# Reading the interface of a minibinder for a HigA antidote protein

The target is a bacterial addiction module antidote protein of the HigA family, the antitoxin half of a toxin–antitoxin pair. Its modelled binding site combined the N-terminal loop, helical stretches bearing hydrophobic and acidic side chains, and a short threonine-containing loop.

Target sequence: MVKNGMRPVHPGEILLEEFMKASAPPINANTLAKALEVPANRITAIIKGQRGITGDTAVRLAAFFNTTAEFWMNLQNAYDLCLAQRALPEKIRKHIEEKRGLLVSA

Starting minibinder, 86 residues long: SMTLEETLKELVKAQKRAGWKAKIAESGGKYYLDLISPDGAYPIRLYIPKEILELPFEEQKNILIQAAVPEYIAKALEKHDKEENQ

Structure prediction before any mutation:
């Protein structure tokens, strides 16, 4: 199963859809921000995909939702790599690979 | 050096650190990581090829941890696409 062609999925989409909306009752951004002791605009920016999840936010989310902080950081890492891979022009990637072949010996 | 049993146990621990419920399954002479997402909603089965089990442990760990994330995202997106289209 090849996943490199997936659209970039911001971890805020997972936070909103799989955790906030999936809670009973659902948790809005203001309520979550108060529970995490962060400004509300941090949570709204994350769920809108305008701000990434940092280590500080990951630790707070882990404590509240009973996950690990690594879960959130792994989602962020996957998003960052997906964006970077899609943005890298094929010509530049090939130039970089050519330089490795010229500079790195077995 | 680690035995196969020790390696599989350490892979389970690594997946739990990454936030999954995790266990090893064996079927047809093959080994799998059976994961459940932290939200409890999505079962994921990762096949562990013999070739991966022959790599240094840190490489085995990193490959399998990295494989879990896109599987989770794919299942979550599939569920939401169905609900949105219904």
């Amino acid at each position: 199963m090849v996943k490199n062609g997936m659209r970039p999925v911001h971890p805020g989409e997972i936070l909103l859809e799989e955790f906030m909306k999936a809670s009973a009752p659902p948790i809005n951004a203001n309520t979550l921000a108060k529970a995490l002791e962060v400004p509300a605009n941090r949570i709204t920016a994350i769920i809108k995909g305008q701000r990434g999840i940092t280590g500080d936010t990951a630790v707070r989310l882990a404590a509240f939702f009973n996950t690990t902080a690594e879960f959130w950081m792994n989602l962020q890492n996957a998003y960052d790599l997906c964006l970077a891979q899609r943005a890298l022009p094929e010509k530049i990637r090939k130039h970089i690979e050519e330089k490795r072949g010229l500079l790195v010996s077995a | 050096s680690m035995t196969l049993e020790e390696t599989l146990k350490e892979l389970v621990k690594a997946q739990k650190r990454a936030g999954w419920k995790a266990k090893i399954a064996e079927s047809g002479g093959k080994y799998y990581l059976d994961l459940i997402s932290p939200d409890g909603a999505y079962p994921i089965r990762l096949y562990i090829p013999k070739e991966i089990l022959e790599l240094p442990f840190e490489e085995q760990k990193n490959i399998l941890i990295q494989a879990a994330v896109p599987e989770y995202i794919a299942k979550a997106l599939e569920k939401h696409d169905k609900e949105e289209n219904q």

All structures and binding outcomes here were computational estimates, and none was measured. Each trial made one or more swaps in the baseline, meaning the best design up to that point.

## Helix 3 beside the target's N-terminal loop

Trial 1, A74M in binder helix 3, was predicted to leave binding about the same. The alanine had only grazed target K3 and M6, and methionine found no lasting partner despite its longer reach. The swap was not kept.

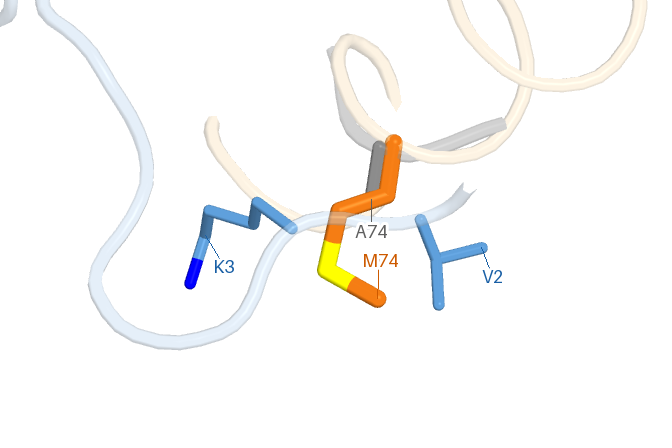
A74M near target V2 and K3, with the old side chain in gray, the new one in orange and target residues in blue. Each close-up shows one of several predicted models, with close polar atoms joined by dashes; the text counts only contacts that most of the models share.

## Helix 1 and the target's threonine loop

In trial 2, R17N in binder helix 1 made little difference to predicted binding. Arginine and asparagine both formed a backbone hydrogen bond to target T68, which probably explains why the side chain mattered little. Elsewhere, binder W20 settled against target F71 and binder E71 formed a salt bridge with target K3, without net benefit. R17 stayed.

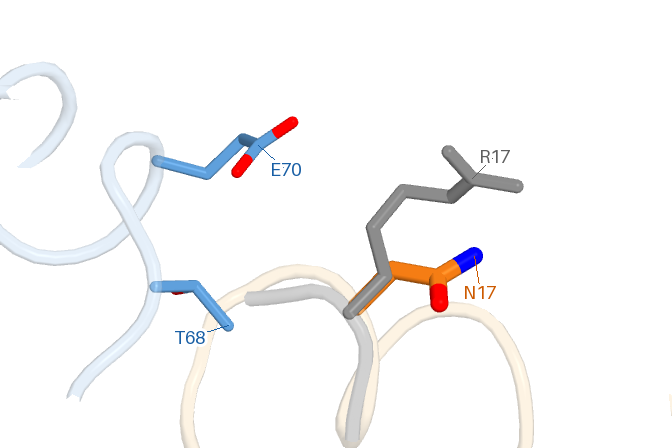
R17N with target T68 and E70.

Trial 3 made the neighbouring swap A18L, which was predicted to impair binding severely. Alanine had sat in light contact with target T68, E70, F71 and N74, whereas the leucine variant could not be placed reliably on the target. The space probably had room for little more than a methyl group, and the baseline kept A18.

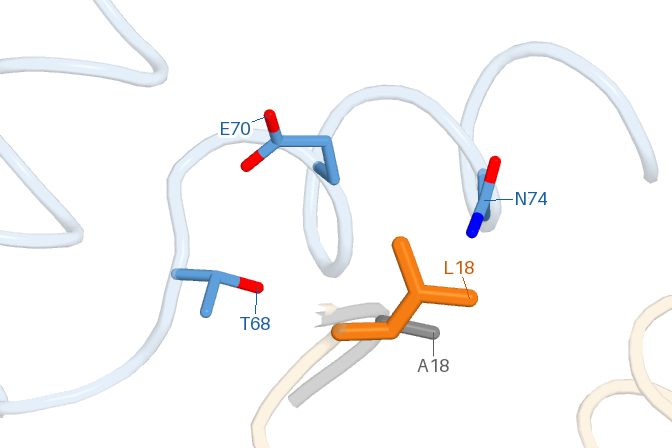
A18L with target T68, E70 and N74.

## Helix 3 along the hydrophobic patch

For trial 4, I73L in helix 3, the prediction was improved binding. Isoleucine had rested against target M6, V9 and L75; leucine kept M6 and V9 but exchanged L75 for I14. These side chains are equal in size, so the gain plausibly came from shape, or from leucine's greater preference for helices. This design became the baseline.

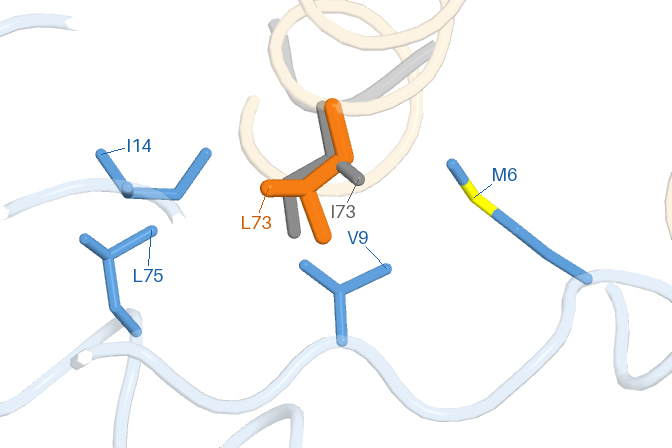
I73L among target M6, V9, I14 and L75.

Trial 5 introduced A76G a turn further along, and predicted binding was greatly impaired. The alanine had lain against target E18, but with glycine no dependable complex emerged. Glycine removes the methyl group and loosens the backbone, so it may have cost both packing and helix stability. The swap was dropped.

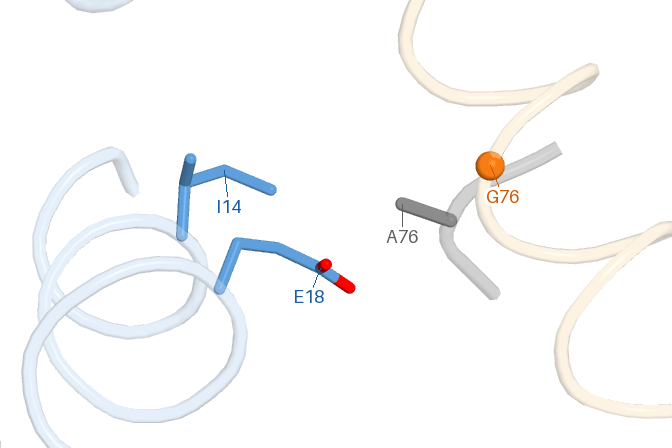
A76G with target I14 and E18.

L73Y, in trial 6, was predicted to impair binding sharply. Leucine had nestled among target M6, V9 and I14, while the tyrosine variant had no trustworthy placement. A bulky ring with a polar hydroxyl probably suited this patch poorly. L73 remained.

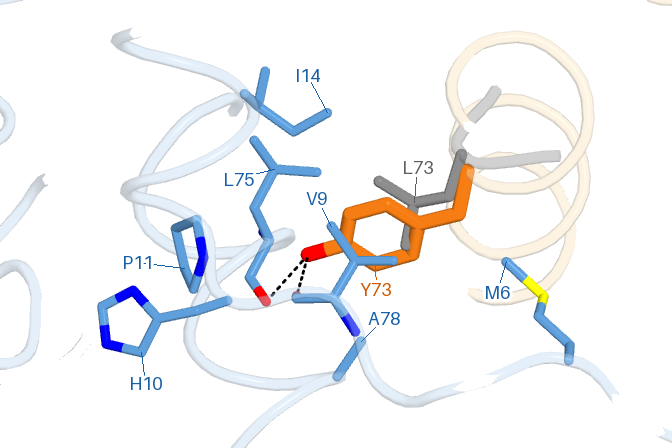
L73Y with surrounding target residues, including M6, V9, I14 and L75.

Trial 7 tested P70Q in helix 3 and was predicted to improve binding. Proline had merely brushed target V2 and M6. Glutamine packed against target M1, and binder L77 gained contact with target M6. Proline lacks the backbone amide hydrogen used in helical hydrogen bonding, so replacing it may also have let the helix settle. Q70 joined L73 in the baseline.

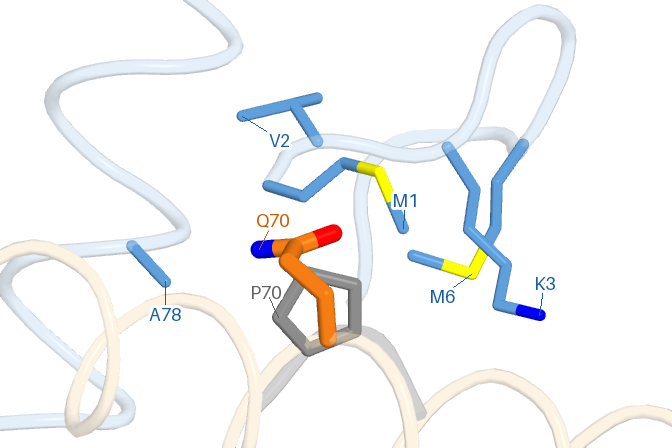
P70Q with target M1, V2, K3, M6 and A78.

Trial 8 applied L73Y to this new baseline, and the prediction was again a large impairment. Leucine's contacts with target M6, V9 and I14 gave way to an uncertain binding arrangement. The change at binder position 70 had apparently made no room for the ring, and leucine was retained.

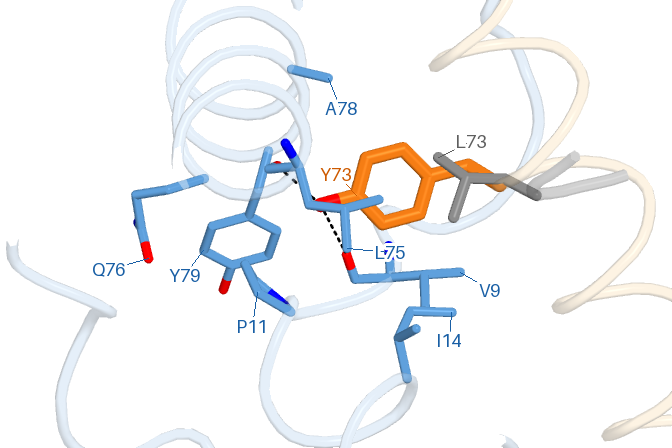
L73Y with nearby target residues, including V9, I14, L75 and Y79.

## Helix 3 at the acidic edge, and strand 3

With H80Q in helix 3, trial 9 left predicted binding essentially unchanged. Histidine had leaned on target E17 and E18 and hydrogen-bonded to E18. Glutamine instead hydrogen-bonded to target R7 and E13, while binder K79 gained a salt bridge to target E18. One set of contacts seemed to offset the other, and H80 stayed.

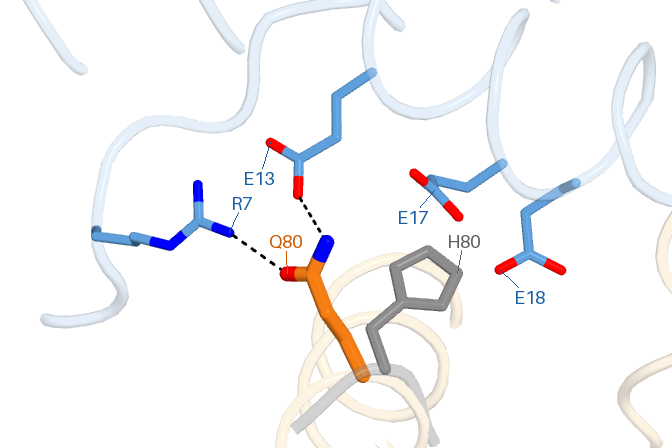
H80Q with target R7, E13, E17 and E18.

Trial 10 combined P43E+Y47E+H80W, a set predicted to improve binding. Binder positions 43 and 47, in strand 3, had no stable target contact before or after. Tryptophan preserved histidine's hydrogen bond to target E18 and its packing on E17, and extended over target V9, E13 and I14. The salt bridge from binder K79 to target E18 also appeared.

Tryptophan's broad ring and NH donor plausibly suited this border between hydrophobic and acidic surface, although no swap was tested alone to establish credit. All three were carried forward.

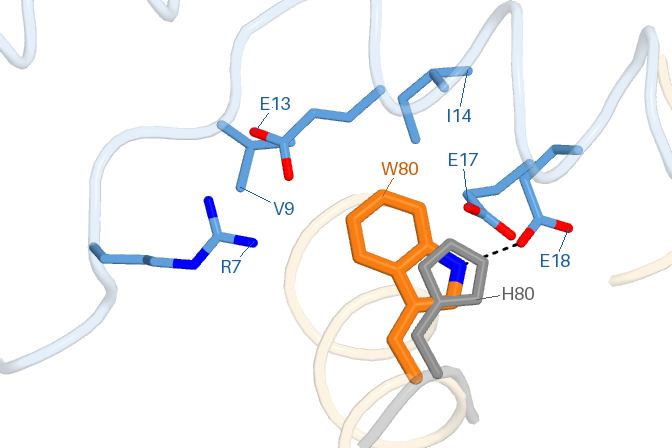
H80W with target R7, V9, E13, I14, E17 and E18.

## Positions facing the target's loops

Trial 11, A18V in helix 1, was predicted to impair binding heavily. In place of alanine's glancing contacts with target T68, E70, F71 and N74, there was no reliable bound structure. Like leucine, even the smaller valine seemed too large here, so A18 was kept.

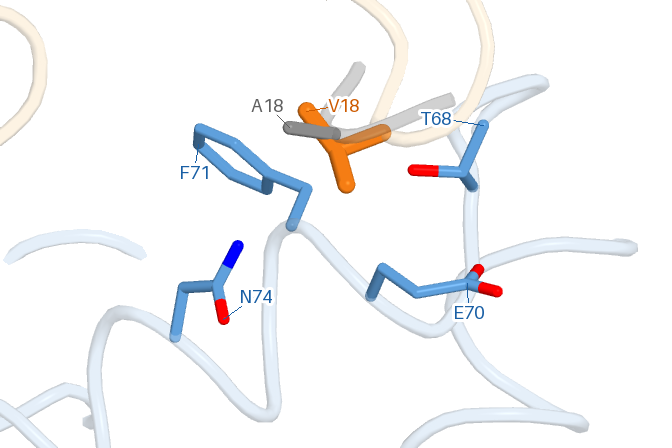
A18V laid onto the earlier design's pose, with target T68, E70, F71 and N74.

In trial 12, P38F+Q70W+L77Y greatly impaired predicted binding. In the baseline, binder loop residue P38 had rested on target T67 and F71. In helix 3, Q70 by then lay against target V2, and L77 against target M6, R7 and V9. The variant could not be positioned with confidence. Three added aromatic side chains may have crowded the interface, but none could be blamed individually. The set was discarded.

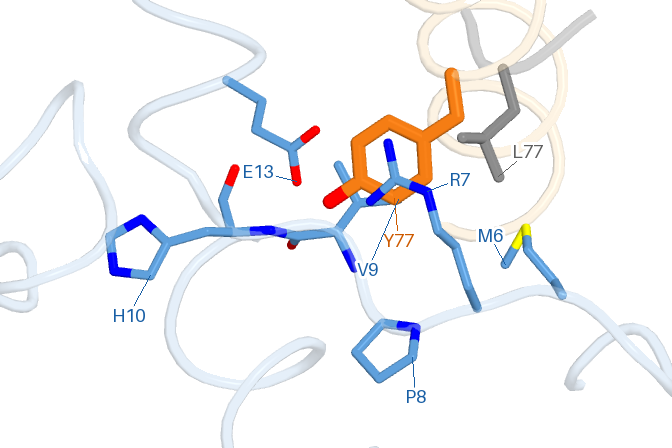
L77Y superimposed on the earlier design's pose, with target residues including M6, R7 and V9.

Trial 13 made the helix 3 swap A74V, for which a severe impairment of binding was predicted. In this baseline the alanine packed against target K3; the valine variant yielded no convincing complex. Methionine had been tolerated here, so size alone was an unlikely cause. Valine's branching next to the backbone may have strained the helix, or the fit may have tightened since trial 1. A74 remained.

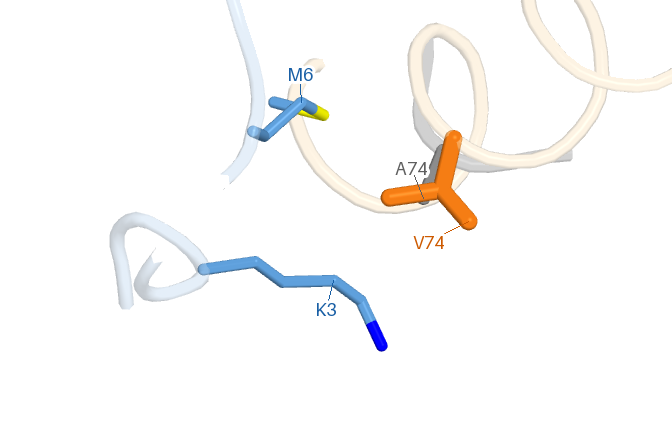
A74V overlaid on the earlier design's pose, with target K3 and M6.

R17E in helix 1, the swap of trial 14, had no appreciable effect on predicted binding. The backbone hydrogen bond to target T68 survived the charge reversal, again suggesting that this contact depended little on the side chain. The baseline was unchanged.

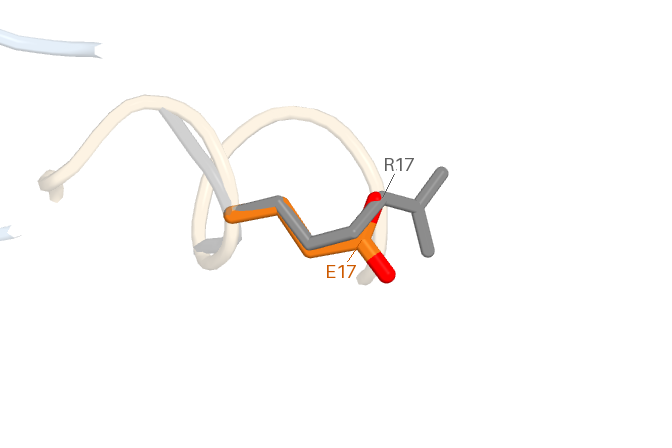
R17E, with no target residue close enough to be drawn.

## The binder loop and helix 3 around target E18

Trial 15, Y42L+L73V+K79R, was predicted to impair binding. Binder loop residue Y42 had both packed against and hydrogen-bonded to target E18, and leucine did neither. The shorter valine at 73 kept target M6 and V9 but lost I14. Arginine at 79 preserved the salt bridge to target E18, and binder V69 gained contact with target L75. The losses at 42 and 73 were the likelier causes, though neither was isolated. None of the swaps was kept.

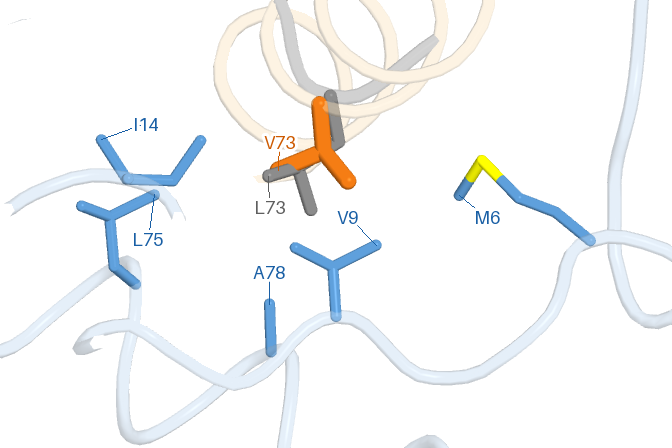
L73V with target M6, V9, I14, L75 and A78.

In trial 16, the loop swap A41K left predicted binding about where it was. Alanine had scarcely reached target E18, whereas lysine formed a salt bridge with it. That glutamate already had partners in binder Y42, K79 and W80, so another may have added little. A41 stayed.

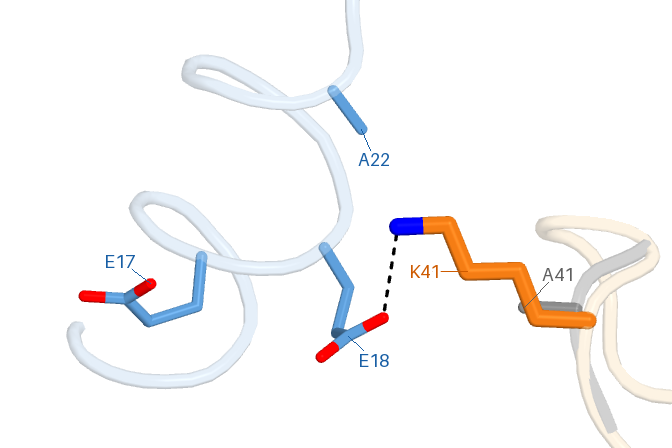
A41K with target E17, E18 and A22.

## The interface as a whole

The best design was that of trial 10, carrying P43E+Y47E+P70Q+I73L+H80W. It was predicted to bind far better than the starting design, and its interface was modelled with confidence.

Final sequence: SMTLEETLKELVKAQKRAGWKAKIAESGGKYYLDLISPDGAYEIRLEIPKEILELPFEEQKNILIQAAVQEYLAKALEKWDKEENQ

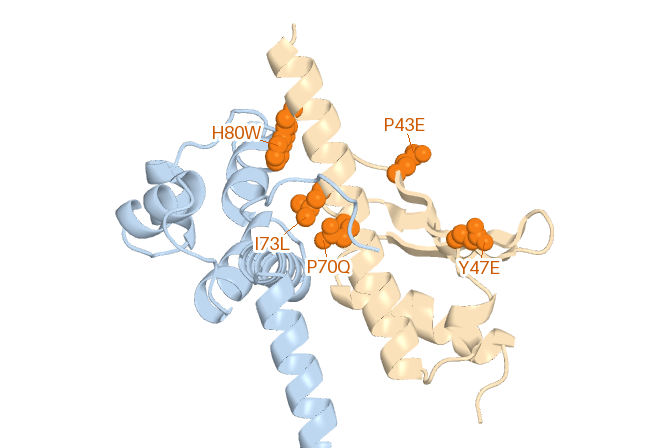
The whole final complex, with the target in pale blue, the binder in pale orange and the side chains that differ from the start as orange spheres.

The predictions favored a binder whose helix 3 covered the target's hydrophobic patch with closely fitted side chains. Binder Y72 lay against target I14, F71 and L75, binder L73 against M6, V9 and I14, and binder L77 against M6, R7 and V9. Beside the target's N-terminus, glutamine was preferred to proline at binder position 70, and binder E71 paired with target K3.

At the acidic edge, the favored design met target E18 with hydrogen bonds from binder Y42 and W80 and a positive charge from K79, although tryptophan's advantage was seen only alongside other swaps. Elsewhere, binder P38 rested on target T67 and F71, while binder R17 and G19 made backbone hydrogen bonds to target T68. Position 17 accepted positive, neutral and negative side chains.

On the binder, the predictions argued against enlarging A18, and against tyrosine at 73, valine at 74 or glycine at 76. They also disfavored adding aromatics together at 38, 70 and 77, and the combination that trimmed both Y42 and L73.